# Side chain by side chain: a minibinder against a DUF3630 protein

The target, a DUF3630 domain-containing protein from Colwelliaceae (possibly just one domain of it): MTNVSKCQLTDDALVLINFNFNWHQDDIRDLATNVFSLLPEHRIIEHIVGADREYYRFKFLSEYLILHFESYSNSCWLEAEDQLENPALAIIATQLNNAIN

The starting design, a helical minibinder of 78 residues: SNFSRKARKLLILYRNQFEQQVELAGLVKDPEGVVAVGERILDDNGDYLARQITPEEFEIFQKKFRAIVQELAAEAAQ

Modelled complex:
């Protein structure tokens, strides 16, 4: 069972991730665990907790990516580390959407 | 027009939050509720946005965000 309710790859190379409830900072760790459980063979490299933003830098499909959580906008999104278009993004969006069923 | 990539990214994030809050609150057929959610998001996040983008970009942001709110409110009225 996943908390992800919607996933969308945008024209600005962002994978937007919505959850099925209004989450808070205390939920971020569990939500990230849920997202990563849907991405086989990922490797988390770094987890950073800041005042306004929390992120996980990780490797997946030989690409370096960042999963962001921002409490002010109640936003979760994923992008390539260099913020450019990346073929892994479309694959991730598909895998997350497939798990929603 | 001076609407940076950072400002566009913020607009994408806040549009998504707005639509999510409308859906989770069950307001998809309540045009007044939709408008209220949109205005609350701007009120709650004004100080944060003012730290992230220029005043000119913030004015453009507000105009674009309110257009999104009105579009969704119109859909809610149908």
């Amino acid at each position: 069972m996943t908390n992800v309710s919607k996933c969308q790859l945008t024209d600005d190379a962002l994978v937007l991730i919505n959850f099925n409830f209004n989450w808070h900072q205390d939920d971020i760790r569990d939500l990230a665990t849920n997202v990563f459980s849907l991405l086989p063979e990922h490797r988390i490299i770094e987890h950073i907790v800041g005042a306004d933003r929390e992120y996980y830098r990780f490797k997946f499909l030989s690409e370096y990516l960042i999963l962001h959580f921002e409490s002010y906008s109640n936003s979760c999104w994923l992008e390539a580390e260099d913020q450019l278009e990346n073929p892994a993004l479309a694959i991730i969006a598909t895998q997350l959407n497939n798990a929603i069923n | 027009s001076n609407f940076s990539r950072k400002a566009r990214k913020l607009l994408i994030l806040y549009r998504n939050q707005f639509e999510q809050q409308v859906e989770l609150a069950g307001l998809v057929k309540d045009p007044e509720g939709v408008v209220a959610v949109g205005e609350r998001i701007l009120d709650d996040n004004g100080d944060y946005l003012a730290r992230q983008i220029t005043p000119e970009e913030f004015e453009i942001f507000q105009k674009k965000f309110r257009a999104i709110v009105q579009e969704l409110a119109a859909e809610a009225a149908q």

The site was a stretch of the target's β-strands and neighbouring loops. Leu14, Leu16 and Trp77 offered a hydrophobic surface, with Phe21 and Tyr72 in nearby loops. Polar groups came from Asn18, Ser73, Asn74 and Ser75, and negative charge from Asp12, Asp52, Glu70 and Glu79. The binder laid its first helix across this surface, while its second reached Asp52, Glu70 and Tyr72.

All the structures here, and every gain, loss or tie, are computational estimates rather than measurements. Each variant was built from the running best and compared with it.

## 1. Q17N

Q17N was predicted to bind better. In the first helix, Gln17 had rested against the target's Ser73 and Asn74. Asparagine, one carbon shorter, gave up Asn74 but stayed against Ser73 and hydrogen-bonded to its backbone. The shorter reach probably placed the amide where the loop could use it. This variant became the running best.

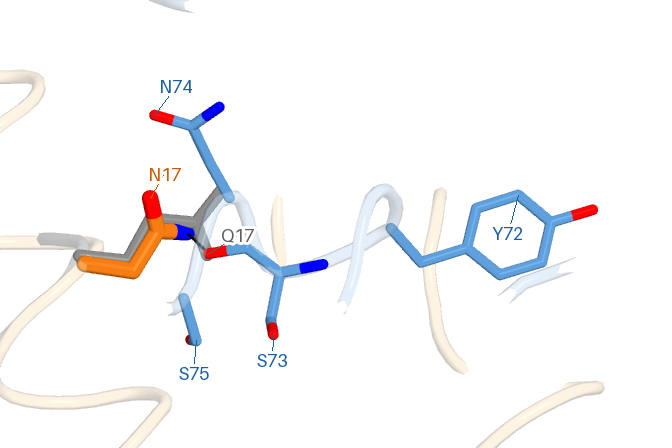
Q17N beside target Ser73 and Asn74, with the old side chain in gray, the new one in orange and target residues in blue. Here and below, any dashes link polar atoms that lie close in one sampled model; the discussion ignores those that don't recur across predictions.

## 2. I12Y/Y14K

With I12Y/Y14K, the modelled interaction got much weaker, and no reliable binding arrangement emerged. Ile12 had touched the target's Asp12 and Leu16, and Tyr14 had leaned on its Ser73. A bulky ring may have crowded the first spot, or a flexible lysine may have replaced the second contact poorly.

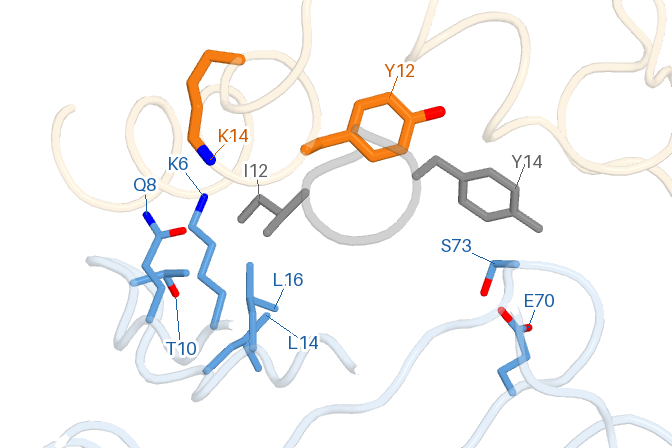
I12Y/Y14K overlaid on the earlier pose, near target Leu14, Leu16, Glu70 and Ser73.

## 3. L24Y

L24Y was expected to reduce affinity sharply. Leu24, farther along the first helix, had made a hydrophobic contact with the target's Phe21. Two aromatic rings can pair well, but the tyrosine variant could not be placed with confidence. Perhaps the longer, stiffer side chain did not fit.

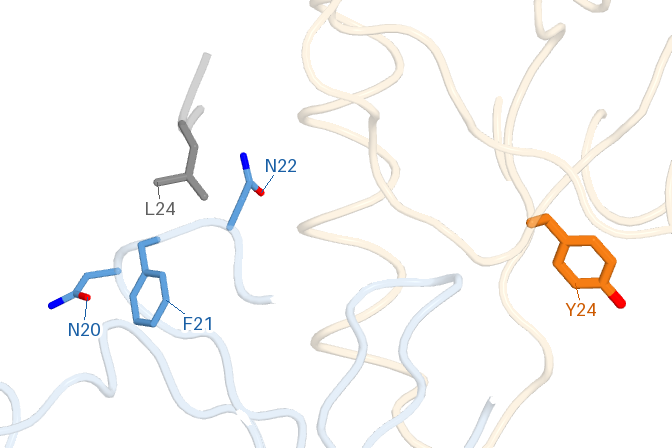
L24Y overlaid on the earlier pose, with target Asn20, Phe21 and Asn22.

## 4. Q20L/Y48F

Q20L/Y48F left predicted affinity about the same. Leu20 kept Gln20's contact with target Asn18 but lost its hydrogen bond to the Phe19 backbone. In the second helix, Phe48 lacked the hydroxyl that had bonded to target Glu70, yet its ring lay against Asp52, Glu70 and Tyr72.

New hydrogen bonds, from binder Arg5 to the target's Gln83 backbone and from binder Gln21 to target Asn22, may have compensated. The running best remained Q17N.

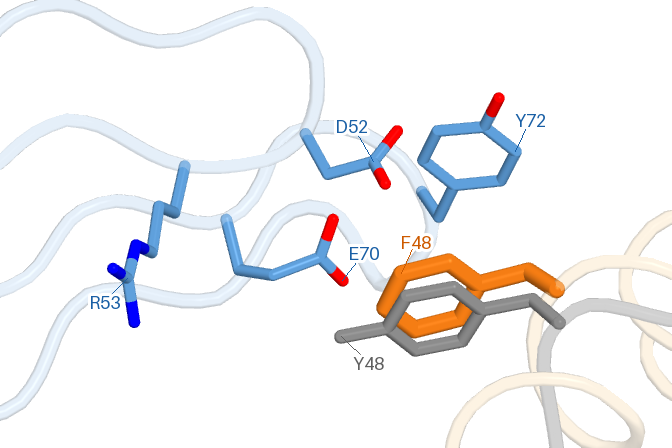
Y48F among target Asp52, Glu70 and Tyr72.

## 5. K9E/L13A

The K9E/L13A variant was predicted to bind far worse. Lys9 had done two jobs, lying against the target's Leu14 and Trp77 while forming a salt bridge with Glu79. Glu9 still touched Trp77 but paired with target Arg53 instead. Leu13 had covered Ser75 and Trp77, whereas the small Ala13 met Glu70 and Trp77 and made a backbone hydrogen bond to Ser75.

The whole binder shifted. Its Arg8 switched from target Asp12 to Glu79, its Arg15 took over Asp12, and its Ile12 left Asp12 and Leu16 for Trp77. The new pairings apparently could not replace the original fit.

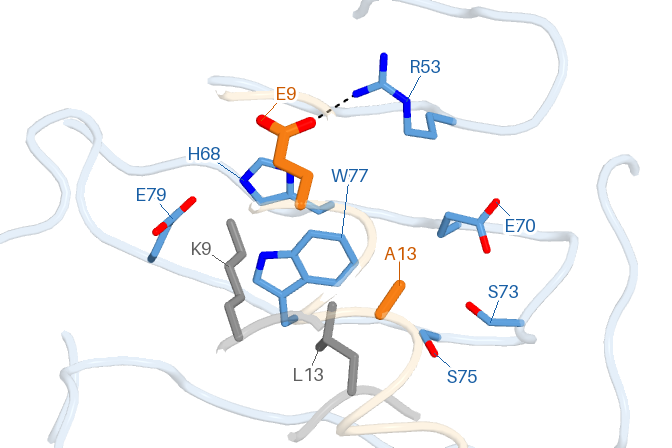
K9E/L13A with target Arg53, Glu70, Ser75, Trp77 and Glu79.

## 6. R8L/I12L

The modelled interaction got weaker with R8L/I12L. Arg8 had formed a salt bridge with target Asp12, which the uncharged Leu8 only grazed. Leu12, branched differently from isoleucine, kept Asp12 but lost the target's Leu16. The salt bridge from binder Arg51 to target Asp52 also disappeared. Lost charge pairing and looser packing could both have contributed.

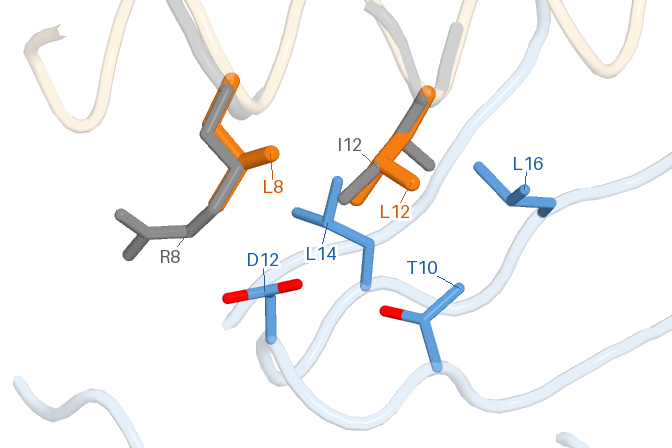
R8L/I12L facing target Asp12, Leu14 and Leu16.

## 7. R8K/N17L

R8K/N17L was expected to reduce affinity. Lys8 kept the positive charge but hardly reached target Asp12, suggesting that arginine's length and broad tip mattered. Leu17 still touched target Ser73 but had no amide to bond with its backbone. Binder Lys9 also came off Trp77, and Leu24 off Phe21. Either change could have been responsible.

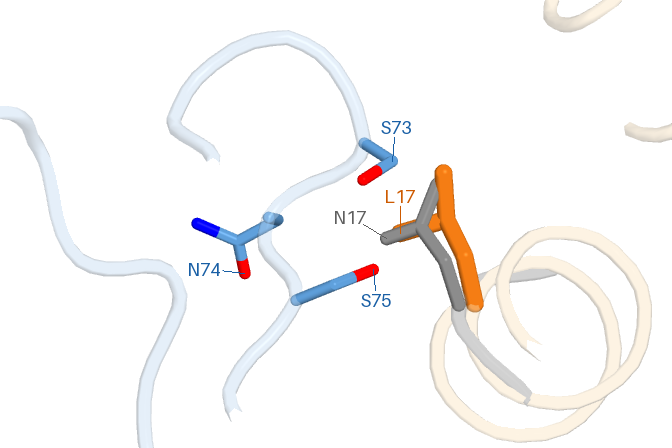
N17L next to target Ser73, Asn74 and Ser75.

## 8. Y14N

Y14N was predicted to bind much worse, with no dependable pose. Tyr14's only steady partner had been target Ser73. Its broad ring may have supported that loop contact, or the binder's own fold, in a way a small amide could not.

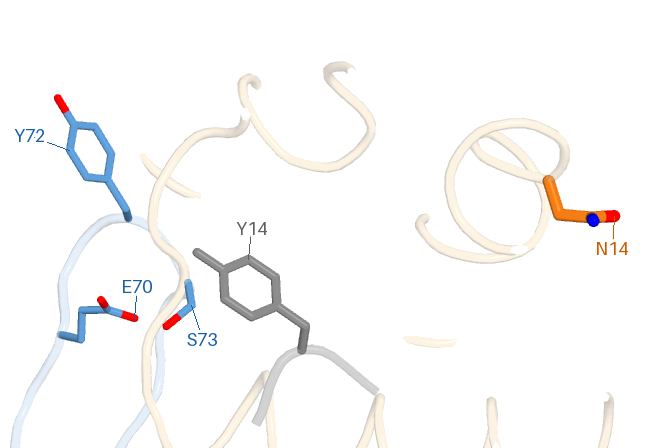
Y14N overlaid on the earlier pose, near target Glu70, Tyr72 and Ser73.

## 9. Y48I

For Y48I, the modelled interaction got far weaker and the binder's position became uncertain. Tyr48 had hydrogen-bonded to target Glu70 and lain against both Glu70 and Tyr72. Since phenylalanine had been tolerated in variant 4, the likelier problem was losing the flat ring, which a short, branched isoleucine cannot mimic.

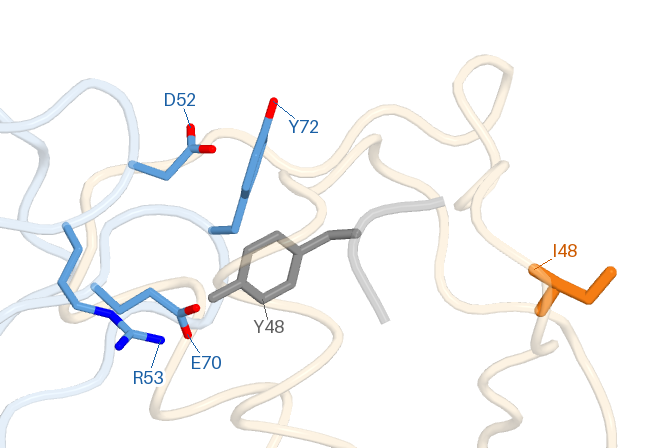
Y48I overlaid on the earlier pose, with target Asp52, Glu70 and Tyr72.

## 10. Y14D

A large drop in affinity was expected from Y14D, which yielded no trustworthy complex. Aspartate removed the ring that had touched target Ser73 and brought negative charge to an acidic site. Neutral asparagine had also fared badly, so the missing ring was the simpler explanation.

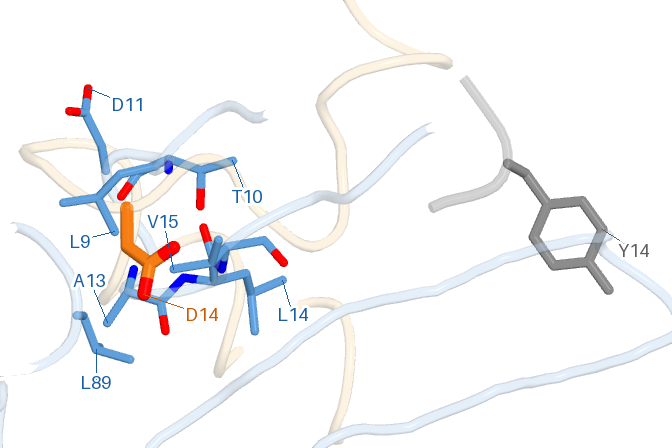
Y14D overlaid on the earlier pose, with target residues including Thr10, Asp11 and Leu14.

## 11. Q21R/Y48F

Q21R/Y48F was predicted to bind far worse, and its placement was unresolved. Binder Gln21 had only brushed target Asn22, while Phe48 again gave up the hydrogen bond to Glu70. The tie in variant 4 cast suspicion on the long, charged Arg21, although Y48F had a different partner change there.

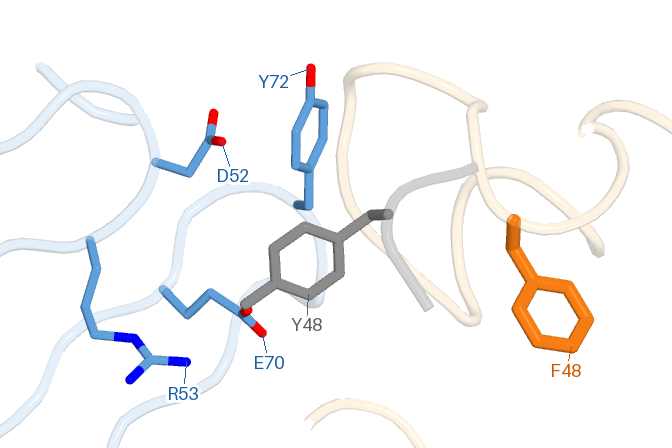
Y48F overlaid on the earlier pose, beside target Asp52, Glu70 and Tyr72.

## 12. K9I/Q20N

With K9I/Q20N, the modelled interaction got much weaker and no convincing pose remained. Isoleucine could offer hydrophobic surface to the target's Leu14 and Trp77, but not Lys9's salt bridge to Glu79. Asn20 shortened the side chain that had touched target Asn18 and bonded to the Phe19 backbone. This pair alone could not separate the two effects.

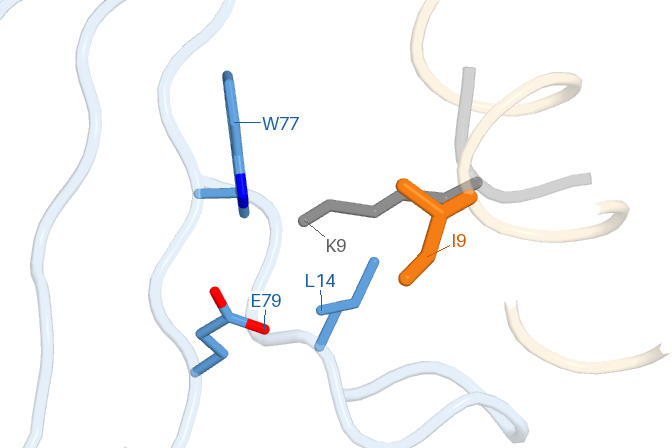
K9I with target Leu14, Trp77 and Glu79.

## 13. Q20N/K63E

Q20N/K63E was expected to enhance affinity. Binder Asn20 stayed against target Asn18 without the hydrogen bond to Phe19, and binder Arg5 gained one to the target's Gln83 backbone. Position 63, in the third helix, had no steady target contact as lysine or glutamate.

Neither change could be credited alone, but Asn20 was evidently acceptable here, making K9I the likelier problem in variant 12. Both changes joined Q17N in the running best.

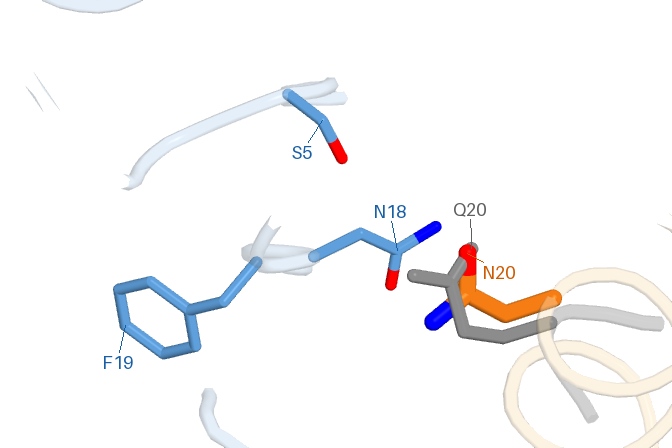
Q20N near target Ser5, Asn18 and Phe19.

## 14. A77D

Predicted binding was essentially unchanged by A77D. Neither alanine nor aspartate at the end of the binder's third helix made lasting contact with the target, so the added charge probably had little to act on. The change was not kept.

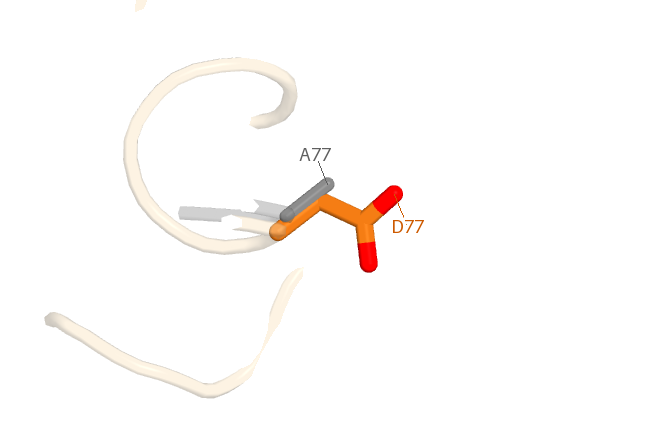
A77D, with no target residue close enough to show.

## 15. V37I

V37I was predicted to bind much worse, leaving no reliable pose. Val37, in the second helix, had no steady target contact, so the interface did not explain this. The extra carbon may have disturbed packing between the binder's helices.

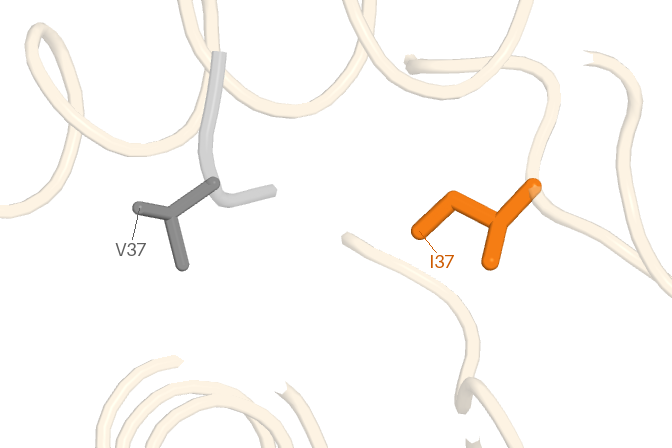
V37I overlaid on the earlier pose, with no target residue close enough to show.

## 16. A67E

The modelled interaction got far weaker with A67E, and the complex could not be confidently arranged. Ala67 sat in the third helix with no steady target partner, so contacts again gave no answer. A larger, charged side chain might have unsettled the fold.

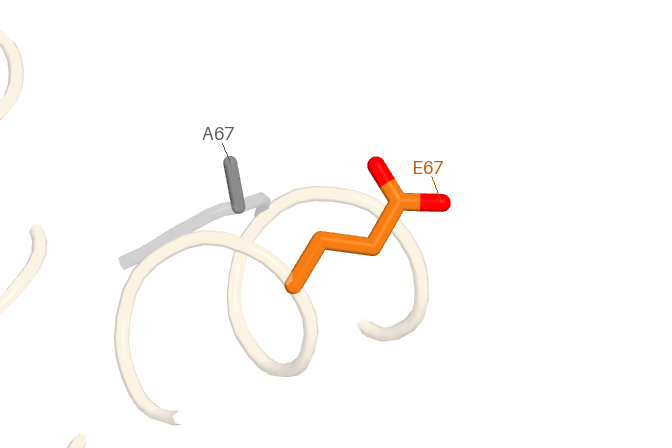
A67E overlaid on the earlier pose, with no target residue in range.

## 17. R8Y/N16Y

R8Y/N16Y was expected to reduce affinity greatly and gave no credible pose. Tyr8 could not reproduce Arg8's salt bridge to target Asp12. Binder Asn16 had nestled against target Leu16 and hydrogen-bonded to Asn18, a space that may have been too tight for a ring.

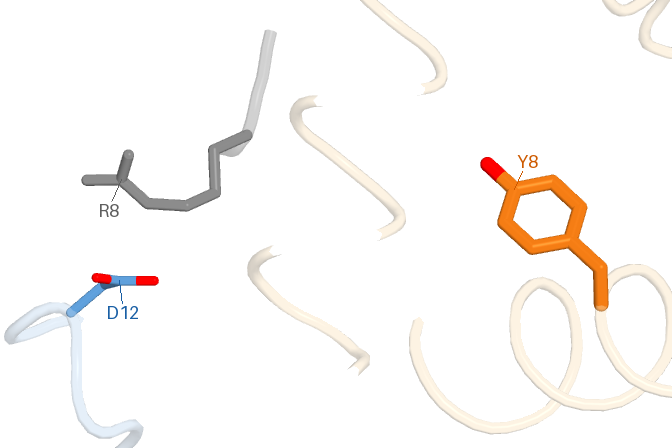
R8Y overlaid on the earlier pose, beside target Asp12.

## 18. K9E/N16E

K9E/N16E was predicted to bind far worse. Glu16 looked well accommodated: it kept the contacts with target Leu16 and Asn18, and added a salt bridge to Lys6 and a hydrogen bond to Gln8. Glu9, however, lost Lys9's packing on Leu14 and Trp77 and put a negative charge beside target Glu79. Binder Arg5 also lost its bond to the Gln83 backbone. The losses at position 9 plausibly outweighed any gains, though neither change was tested alone.

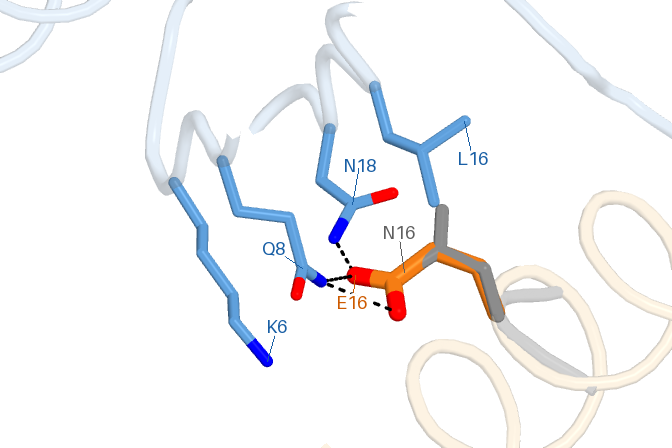
N16E with target Lys6, Gln8, Leu16 and Asn18.

## 19. N45D

N45D made the modelled interaction much weaker, with no well-defined pose. Asn45, in the second helix, had only skimmed the target's Tyr72 and Ser73, too little contact to explain the result. Aspartate has nearly the same shape, so its charge may have been unwelcome near this acidic site.

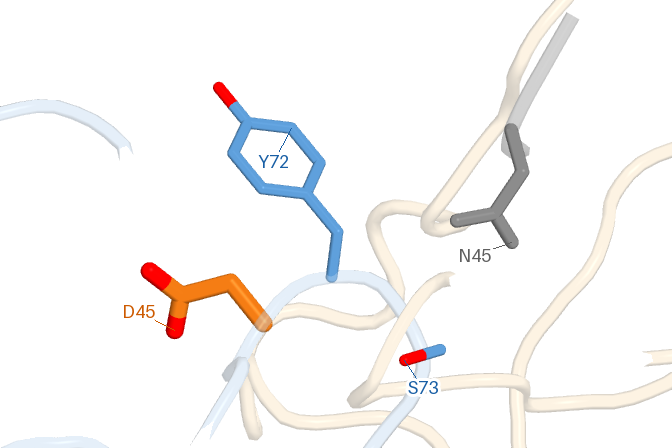
N45D overlaid on the earlier pose, near target Tyr72 and Ser73.

## The resulting design

The overall best was variant 13, carrying Q17N/Q20N/K63E: SNFSRKARKLLILYRNNFENQVELAGLVKDPEGVVAVGERILDDNGDYLARQITPEEFEIFQEKFRAIVQELAAEAAQ

It was predicted to bind better than the starting design, with a confidently modelled interface.

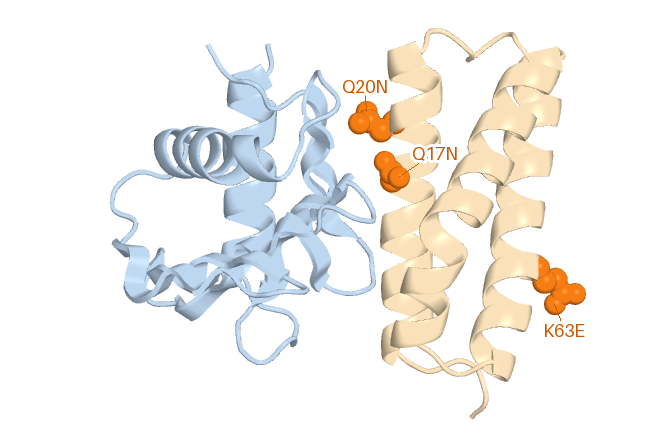
The whole complex, with the target in pale blue, the binder in pale orange and the side chains changed from the start as orange spheres.

## What this target wants

The predictions favored a first helix that combined positive charge with close hydrophobic packing. Binder Arg8 paired with target Asp12, and Lys9 with Glu79 while lying across Leu14 and Trp77. Every variant replacing either fared worse, though always alongside another change. Binder Ile12 and Leu13 covered the target's Leu14, Leu16 and Trp77, and Leu24 suited Phe21 better than tyrosine did.

Small amides suited the polar patches: binder Asn17 at the Ser73 backbone, and Asn16 and Asn20 at target Asn18. Rings were favored at binder positions 14 and 48, beside the target's Tyr72–Ser73 loop, and the hydroxyl at 48 appeared less important than the ring. Binder Arg51 added a salt bridge to Asp52, and Arg5 hydrogen-bonded to Gln83.

The predictions argued against acidic side chains at binder positions 9, 14 and 45, and against removing either ring. They also discouraged treating positions away from the interface as free to change, since both V37I and A67E were expected to cost a great deal of affinity.